# Antibody variants against SepF

The target is the archaeal cell division protein SepF: MFGFFSRKKEEENEKENKEKETEEFQRENKEIIALSVSSKEDLKEALDEFKKGIPTLIGLQGFKKNGLGTTKSLVEELLSFTKKRRGNILGVGKDYLLLTPEHYTLRVQEF

The starting antibody Fv, with residues marked HC (heavy chain) or LC (light chain) and numbered sequentially along each: VH: EVQLQESGPSLVKPSQTLSLTCSVTGDSVSDDSWSWIRKFPGNKLEYMGYITIDGGTNYHPSLKSRISITRDTSKNQYYLQLNSVTTEDTATYYCASSTAFVWGAGTTVTVSS VL: DIVLTQSPATLSVTPGDSVSLSCRASQSIFLDLHWYQQKSHESPRLLIKYAFFRASGIPSRFSGSGSGTDFTLSINSVETEDFGMYFCQQTFRKIDTFGGGTKLEIK

All structures and outcomes here come from computational predictions of the interface, not from measurement.

1. In the starting design, our first template, HC Asp31, Ser33 and Ile53 contact SepF's Lys84, HC Ile53 also meets Arg85, and HC Ser33 and Ser98 hydrogen-bond to Arg86. What do HC D31E, S33T, I53V and S98A do together? They are predicted to be harmful. HC Thr33 bonds to the target's Lys84 backbone and HC Val53 rests against that residue, but HC Glu31 only grazes it and HC Ala98 has no steady partner. The lost serine bonds to Arg86 and backbone bonds to Lys84 may explain the decline.

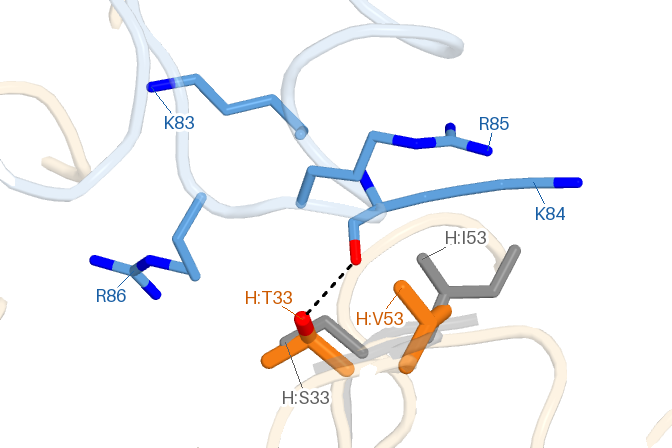
HC S33T and I53V near SepF Lys83 to Arg86, with old side chains gray, new ones orange and target residues blue. Here and below, any dashes link polar atoms that lie close in one sampled model; the text counts only contacts that most of the models share.

2. On SepF, HC Ser35 bonds to Arg86, HC Thr52 lies against Arg85 and Arg86, LC Ser28 meets Val108, and LC Arg93 meets Thr105. How does a variant with HC S35G and T52D plus LC S28A and R93P fare? The set is predicted to be very harmful. No reliable binding arrangement emerges, though glycine necessarily lacks the hydroxyl that served Arg86.

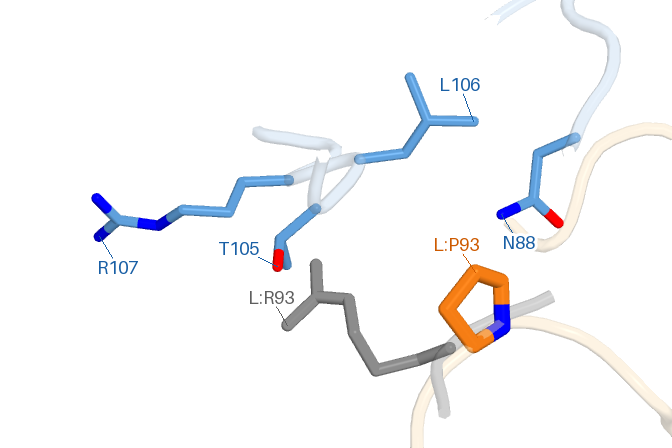
LC R93P beside SepF Asn88, Thr105, Leu106 and Arg107.

3. HC Ser33 touches the target's Lys84 and hydrogen-bonds to Arg86. What about HC S33D alone? This replacement is predicted to be strongly harmful, leaving the antibody's placement uncertain. An acid looks complementary to these basic neighbours, but a carboxylate is larger than a hydroxyl and costlier to strip of water, so it may not fit here.

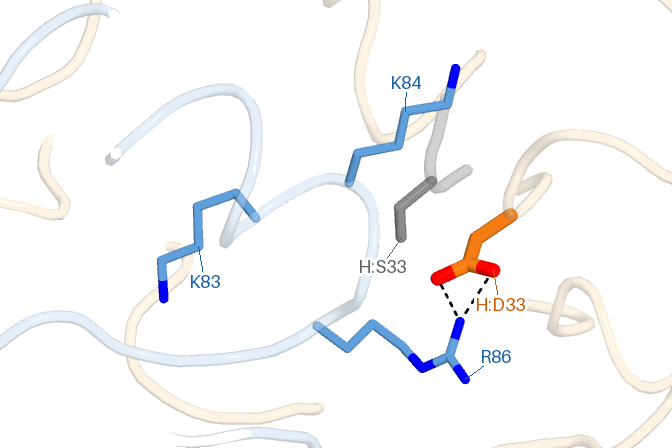
HC S33D with SepF Lys83, Lys84 and Arg86.

4. HC Thr52 contacts SepF's Arg85 and Arg86, LC Asp32 forms a salt bridge with Lys83, LC Phe53 meets Lys72, and LC Phe92 covers Asn88, Leu106 and Val108. What follows from HC T52N with LC D32N, F53T and F92L? A very harmful effect is predicted. The modelled complex is too uncertain to show which replacement is responsible.

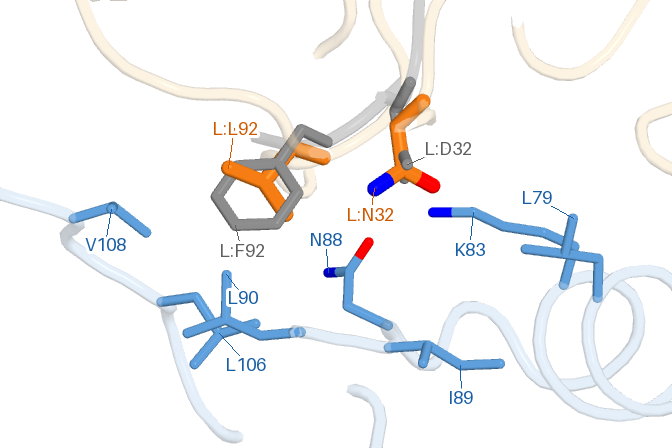
LC F92L and D32N near SepF Lys83, Asn88, Leu106 and Val108.

5. HC Ser35 bonds to the target's Arg86, HC Asn58 grazes Glu102, LC Tyr50 rests on Leu79 and Lys83, and LC Phe92 on Asn88, Leu106 and Val108. What if HC S35W and N58Y join LC Y50W and F92H? Together they are predicted to be severely harmful, and the new contacts cannot be established. Tryptophan in place of a small serine could crowd Arg86.

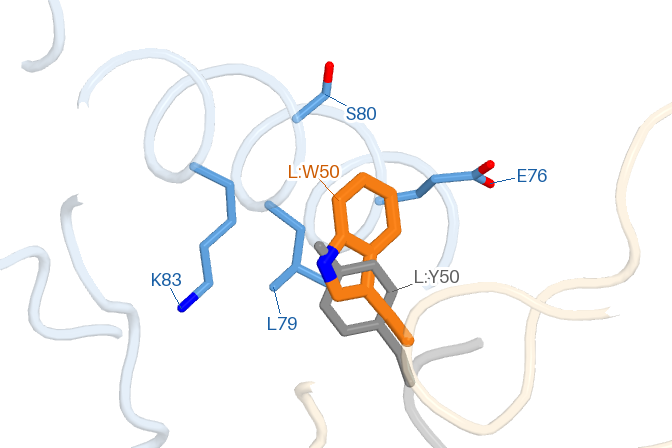
LC Y50W beside SepF Glu76, Leu79, Ser80 and Lys83.

6. The backbones of HC Asp31 and LC Thr91 bond to SepF's Lys84 and Lys83 respectively, while HC Tyr50 contacts Arg86 and Glu102, and LC Tyr50 contacts Leu79 and Lys83. How do HC D31E and Y50G with LC Y50S and T91S compare with the template? The combination is predicted to be highly harmful. It yields no dependable structure, perhaps because removing both tyrosine rings leaves gaps.

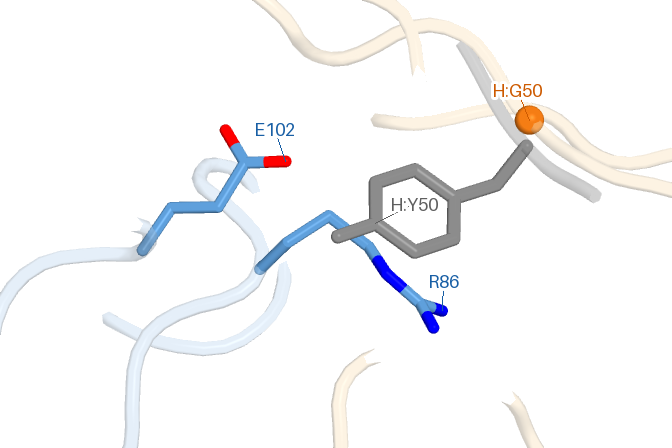
HC Y50G with SepF Arg86 and Glu102.

7. LC Phe30 lies against the target's Ile89, Leu90 and Gly91. What does LC F30A do? It is predicted to be helpful, and this variant becomes the template. LC Ala30 merely brushes Leu90, and LC Tyr50 loses its contact with Lys83. These losses do not explain the gain, although the ring may have fitted awkwardly against the target's strand.

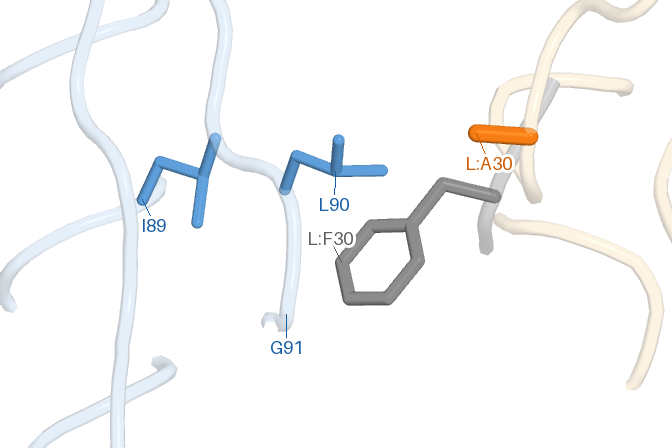
LC F30A beside SepF Ile89, Leu90 and Gly91.

8. LC Arg93 rests on SepF's Thr105, close to the likewise positive Arg107. What is the effect of LC R93S? The replacement is predicted to be harmful. LC Ser93 only skims the target's Arg86, LC Phe92 leaves Val108, and LC Lys94 loses its packing against Glu102 and its bond to the Arg86 backbone. Arginine seems to position this CDR-L3 loop, outweighing any repulsion.

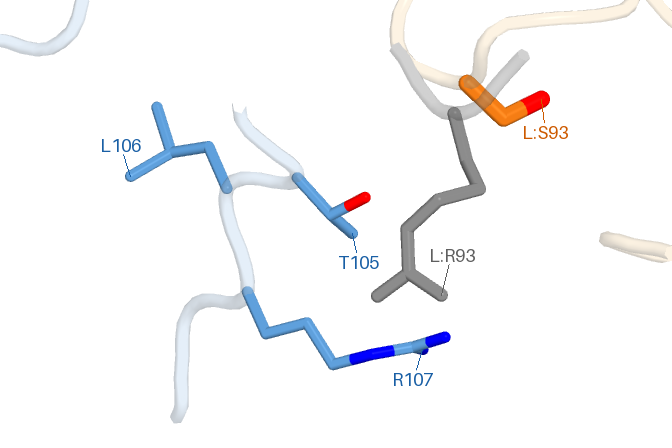
LC R93S near SepF Thr105, Leu106 and Arg107.

9. HC Tyr50 contacts the target's Arg86 and Glu102, HC Asp54 pairs with Arg85, LC Phe92 covers Asn88, Leu106 and Val108, and LC Arg93 meets Thr105. Where do HC Y50I and D54Y with LC F92R and R93L lead? They are predicted to be very harmful, with no trustworthy docking. Losing the tyrosine's hydrogen bond to Glu102 or the salt bridge to Arg85 could contribute.

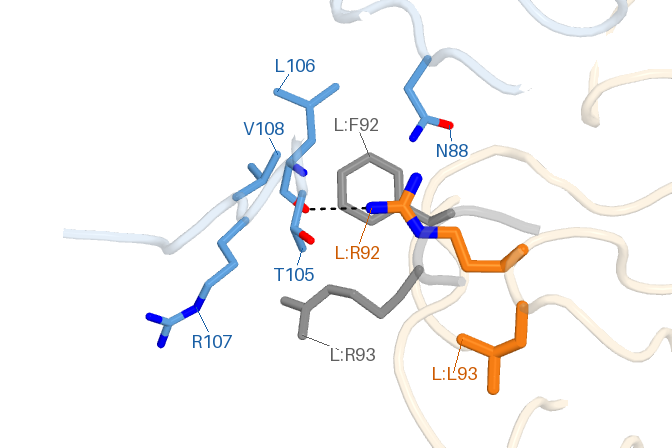
LC F92R and R93L with SepF Asn88 and Thr105 to Val108.

10. HC Thr52 touches SepF's Arg85 and Arg86, HC Thr99 touches Lys83 and Lys84, LC Phe92 covers Asn88, Leu106 and Val108, and LC Lys94 bonds to the backbones of Arg86 and Glu102. What comes of HC T52N and T99S with LC F92I and K94R? The set is predicted to be helpful and passes into the template. HC Asn52 adds hydrogen bonds to the target's Glu102 and Arg85 backbone, and HC Ser99 also reaches Ser80. LC Ile92 keeps a backbone bond to Asn88, while LC Arg94 bonds to Arg86, Glu102 and His103. Backbone bonding to Lys84 shifts from HC Asp31 and Ile53 to HC Ser33. The richer polar network plausibly helps, but no replacement can be credited alone.

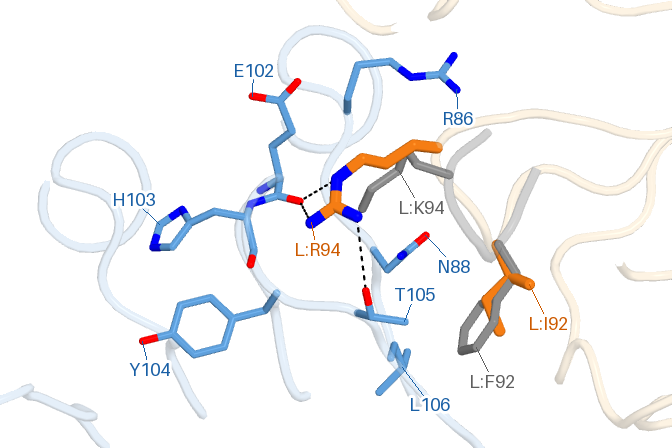
LC K94R and F92I near SepF Arg86, Asn88, Glu102 and His103.

11. LC Ser28 meets the target's Val108, LC Asp32 now only grazes Lys83 and Asn88, LC Phe53 spans Lys72, Val75, Glu76 and Leu79, and LC Asp96 pairs with Arg86. How do LC S28H, D32S, F53K and D96E fare? A helpful effect is predicted, so the template takes all four. LC His28 keeps Val108, LC Ser32 brushes Asn88, LC Lys53 rests on Leu79, and LC Glu96 preserves the salt bridge. SepF's Arg86 gains bonds from HC Ser33 and Ser35 while losing that from HC Ser98. The longer acid may seat it better, though this variant does not isolate that effect.

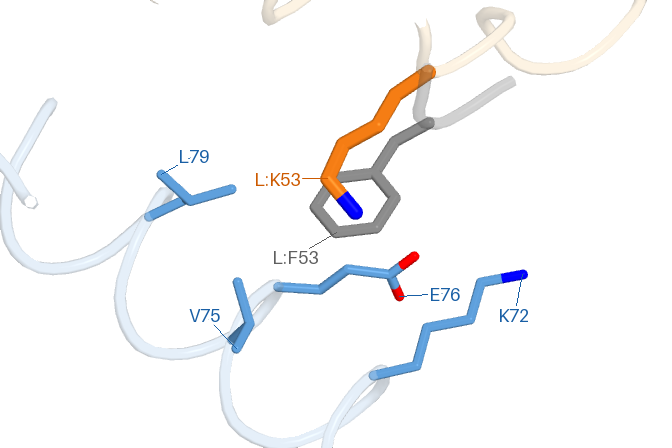
LC F53K beside SepF Lys72, Val75, Glu76 and Leu79.

12. HC Ser33 bonds to SepF's Lys84 and Arg86, HC Phe101 touches Lys83, LC Ala30 skims Leu90, and LC Tyr50 meets Leu79. What happens with HC S33G and F101I plus LC A30Y and Y50I? These are predicted to be markedly harmful, and the arrangement becomes unclear. Removing a hydroxyl from beside Arg86 and restoring bulk near Leu90 are possible causes.

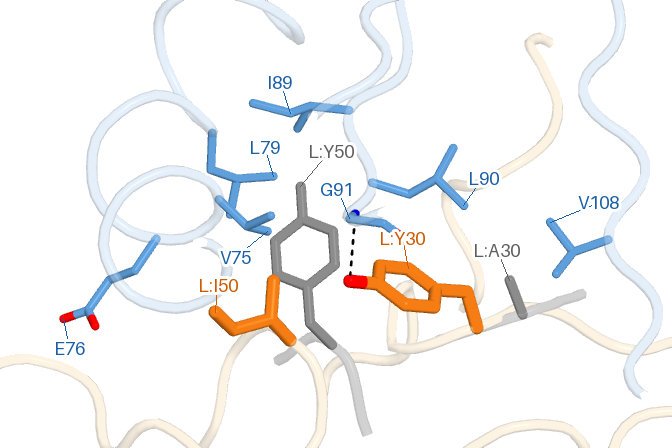
LC A30Y and Y50I with SepF Leu79, Ile89, Leu90 and Gly91.

13. HC Asn52 engages the target's Arg85, Arg86 and Glu102, HC Ser98 bonds to Lys83, HC Ser99 touches Lys83 and Lys84, and LC His28 touches Val108. What about HC N52W, S98Y and S99L with LC H28F? The change is predicted to be very harmful. No dependable contacts can be read, but bulky side chains probably crowd sites where small polar ones made hydrogen bonds.

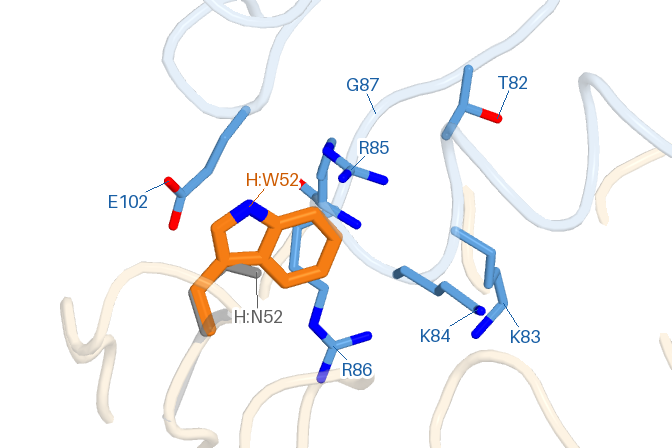
HC N52W, overlaid on the template's pose, near SepF Arg85, Arg86 and Glu102.

14. HC Ser98 hydrogen-bonds to both the backbone and side chain of SepF's Lys83. What does HC S98R do by itself? It is predicted to be severely harmful, with no settled position for the antibody. A long, positive side chain likely meets both crowding and repulsion beside the target's Lys83 and Arg86.

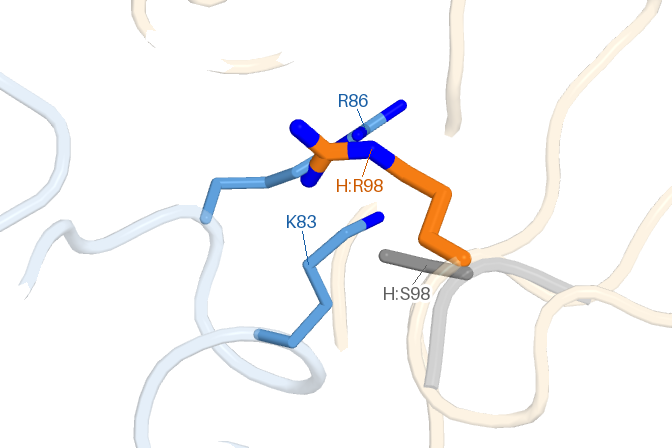
HC S98R, overlaid on the template's pose, with SepF Lys83 and Arg86.

15. HC Ser33, Ser35 and Tyr50 surround the target's Arg86, while LC Tyr50 rests on Leu79. How does a variant with HC S33N, S35E and Y50W plus LC Y50R compare? Its replacements are predicted to be highly harmful. The structure is too doubtful to confirm a cause, but enlarging these HC residues may leave Arg86 too little room.

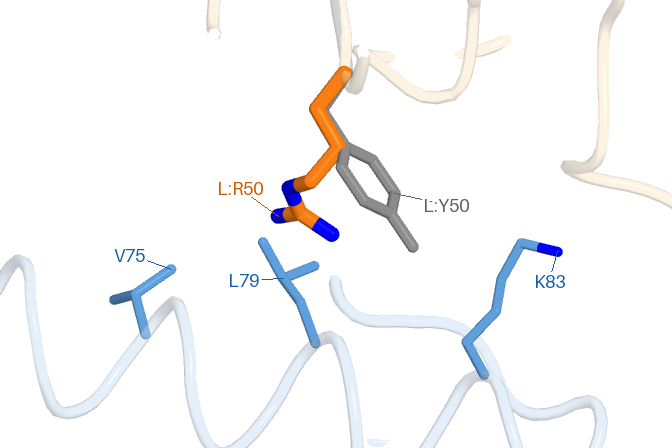
LC Y50R, overlaid on the template's pose, beside SepF Val75, Leu79 and Lys83.

16. HC Asp32 brushes SepF's Lys84, HC Asn52 engages Arg85, Arg86 and Glu102, LC Lys53 meets Leu79, and LC Arg94 bonds to the Glu102 backbone. What results from HC D32L and N52R with LC K53Y and R94T? A strongly harmful effect is predicted, without a reliable complex. One possibility is that HC Arg52 repels the target's neighbouring arginines.

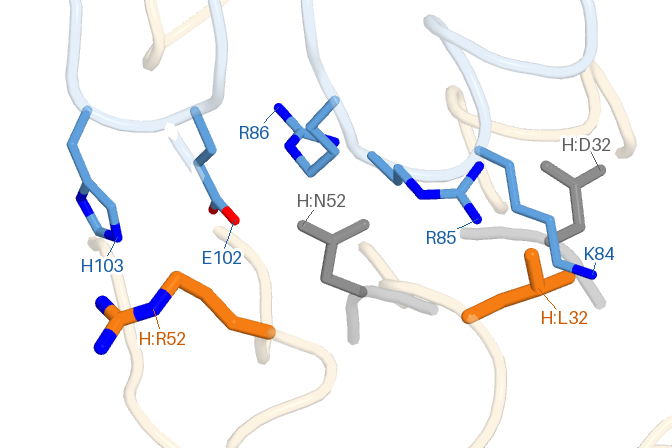
HC N52R and D32L near SepF Lys84, Arg85, Arg86 and Glu102.

The best design is variant 11, predicted to be far better than the start, with a confidently modelled interface. It carries HC T52N and T99S with LC S28H, F30A, D32S, F53K, F92I, K94R and D96E: VH: EVQLQESGPSLVKPSQTLSLTCSVTGDSVSDDSWSWIRKFPGNKLEYMGYINIDGGTNYHPSLKSRISITRDTSKNQYYLQLNSVTTEDTATYYCASSSAFVWGAGTTVTVSS VL: DIVLTQSPATLSVTPGDSVSLSCRASQHIALSLHWYQQKSHESPRLLIKYAFKRASGIPSRFSGSGSGTDFTLSINSVETEDFGMYFCQQTIRRIETFGGGTKLEIK

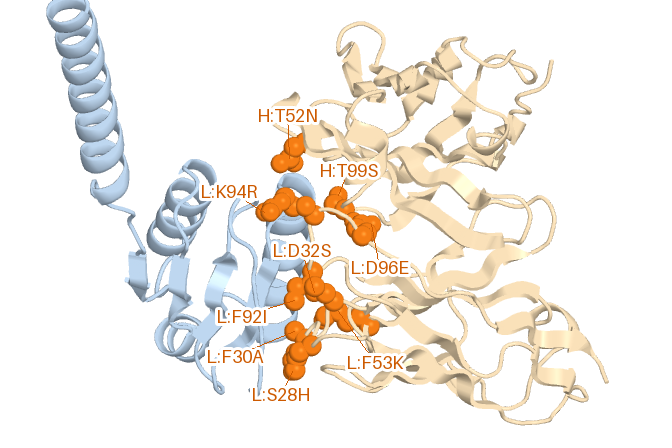
The final complex, with SepF pale blue, the antibody pale orange and side chains that differ from the start as orange spheres.

The predictions favor a binder centred on SepF's Lys83 to Arg86 and Glu102. Around Arg86, they favor small hydroxyls at HC Ser33 and Ser35, the rings and hydroxyls of HC Tyr47 and Tyr50, and an acid at LC Glu96. The amide of HC Asn52 links the target's Arg85 backbone to Glu102, while compact HC Ser98 and Ser99 accommodate Lys83.

Farther out, they favor alanine over phenylalanine at LC position 30, and arginine over serine at LC position 93, beside SepF's Thr105. LC Tyr50 and Lys53 offer nonpolar surface to the target's Leu79, as LC Ile92 does to Leu106, although their separate contributions are untested. The predictions weigh most clearly against aspartate at HC position 33 and arginine at HC position 98. The combined variants also suggest avoiding added bulk around the target's Arg86 and keeping tyrosine at position 50 of both antibody chains.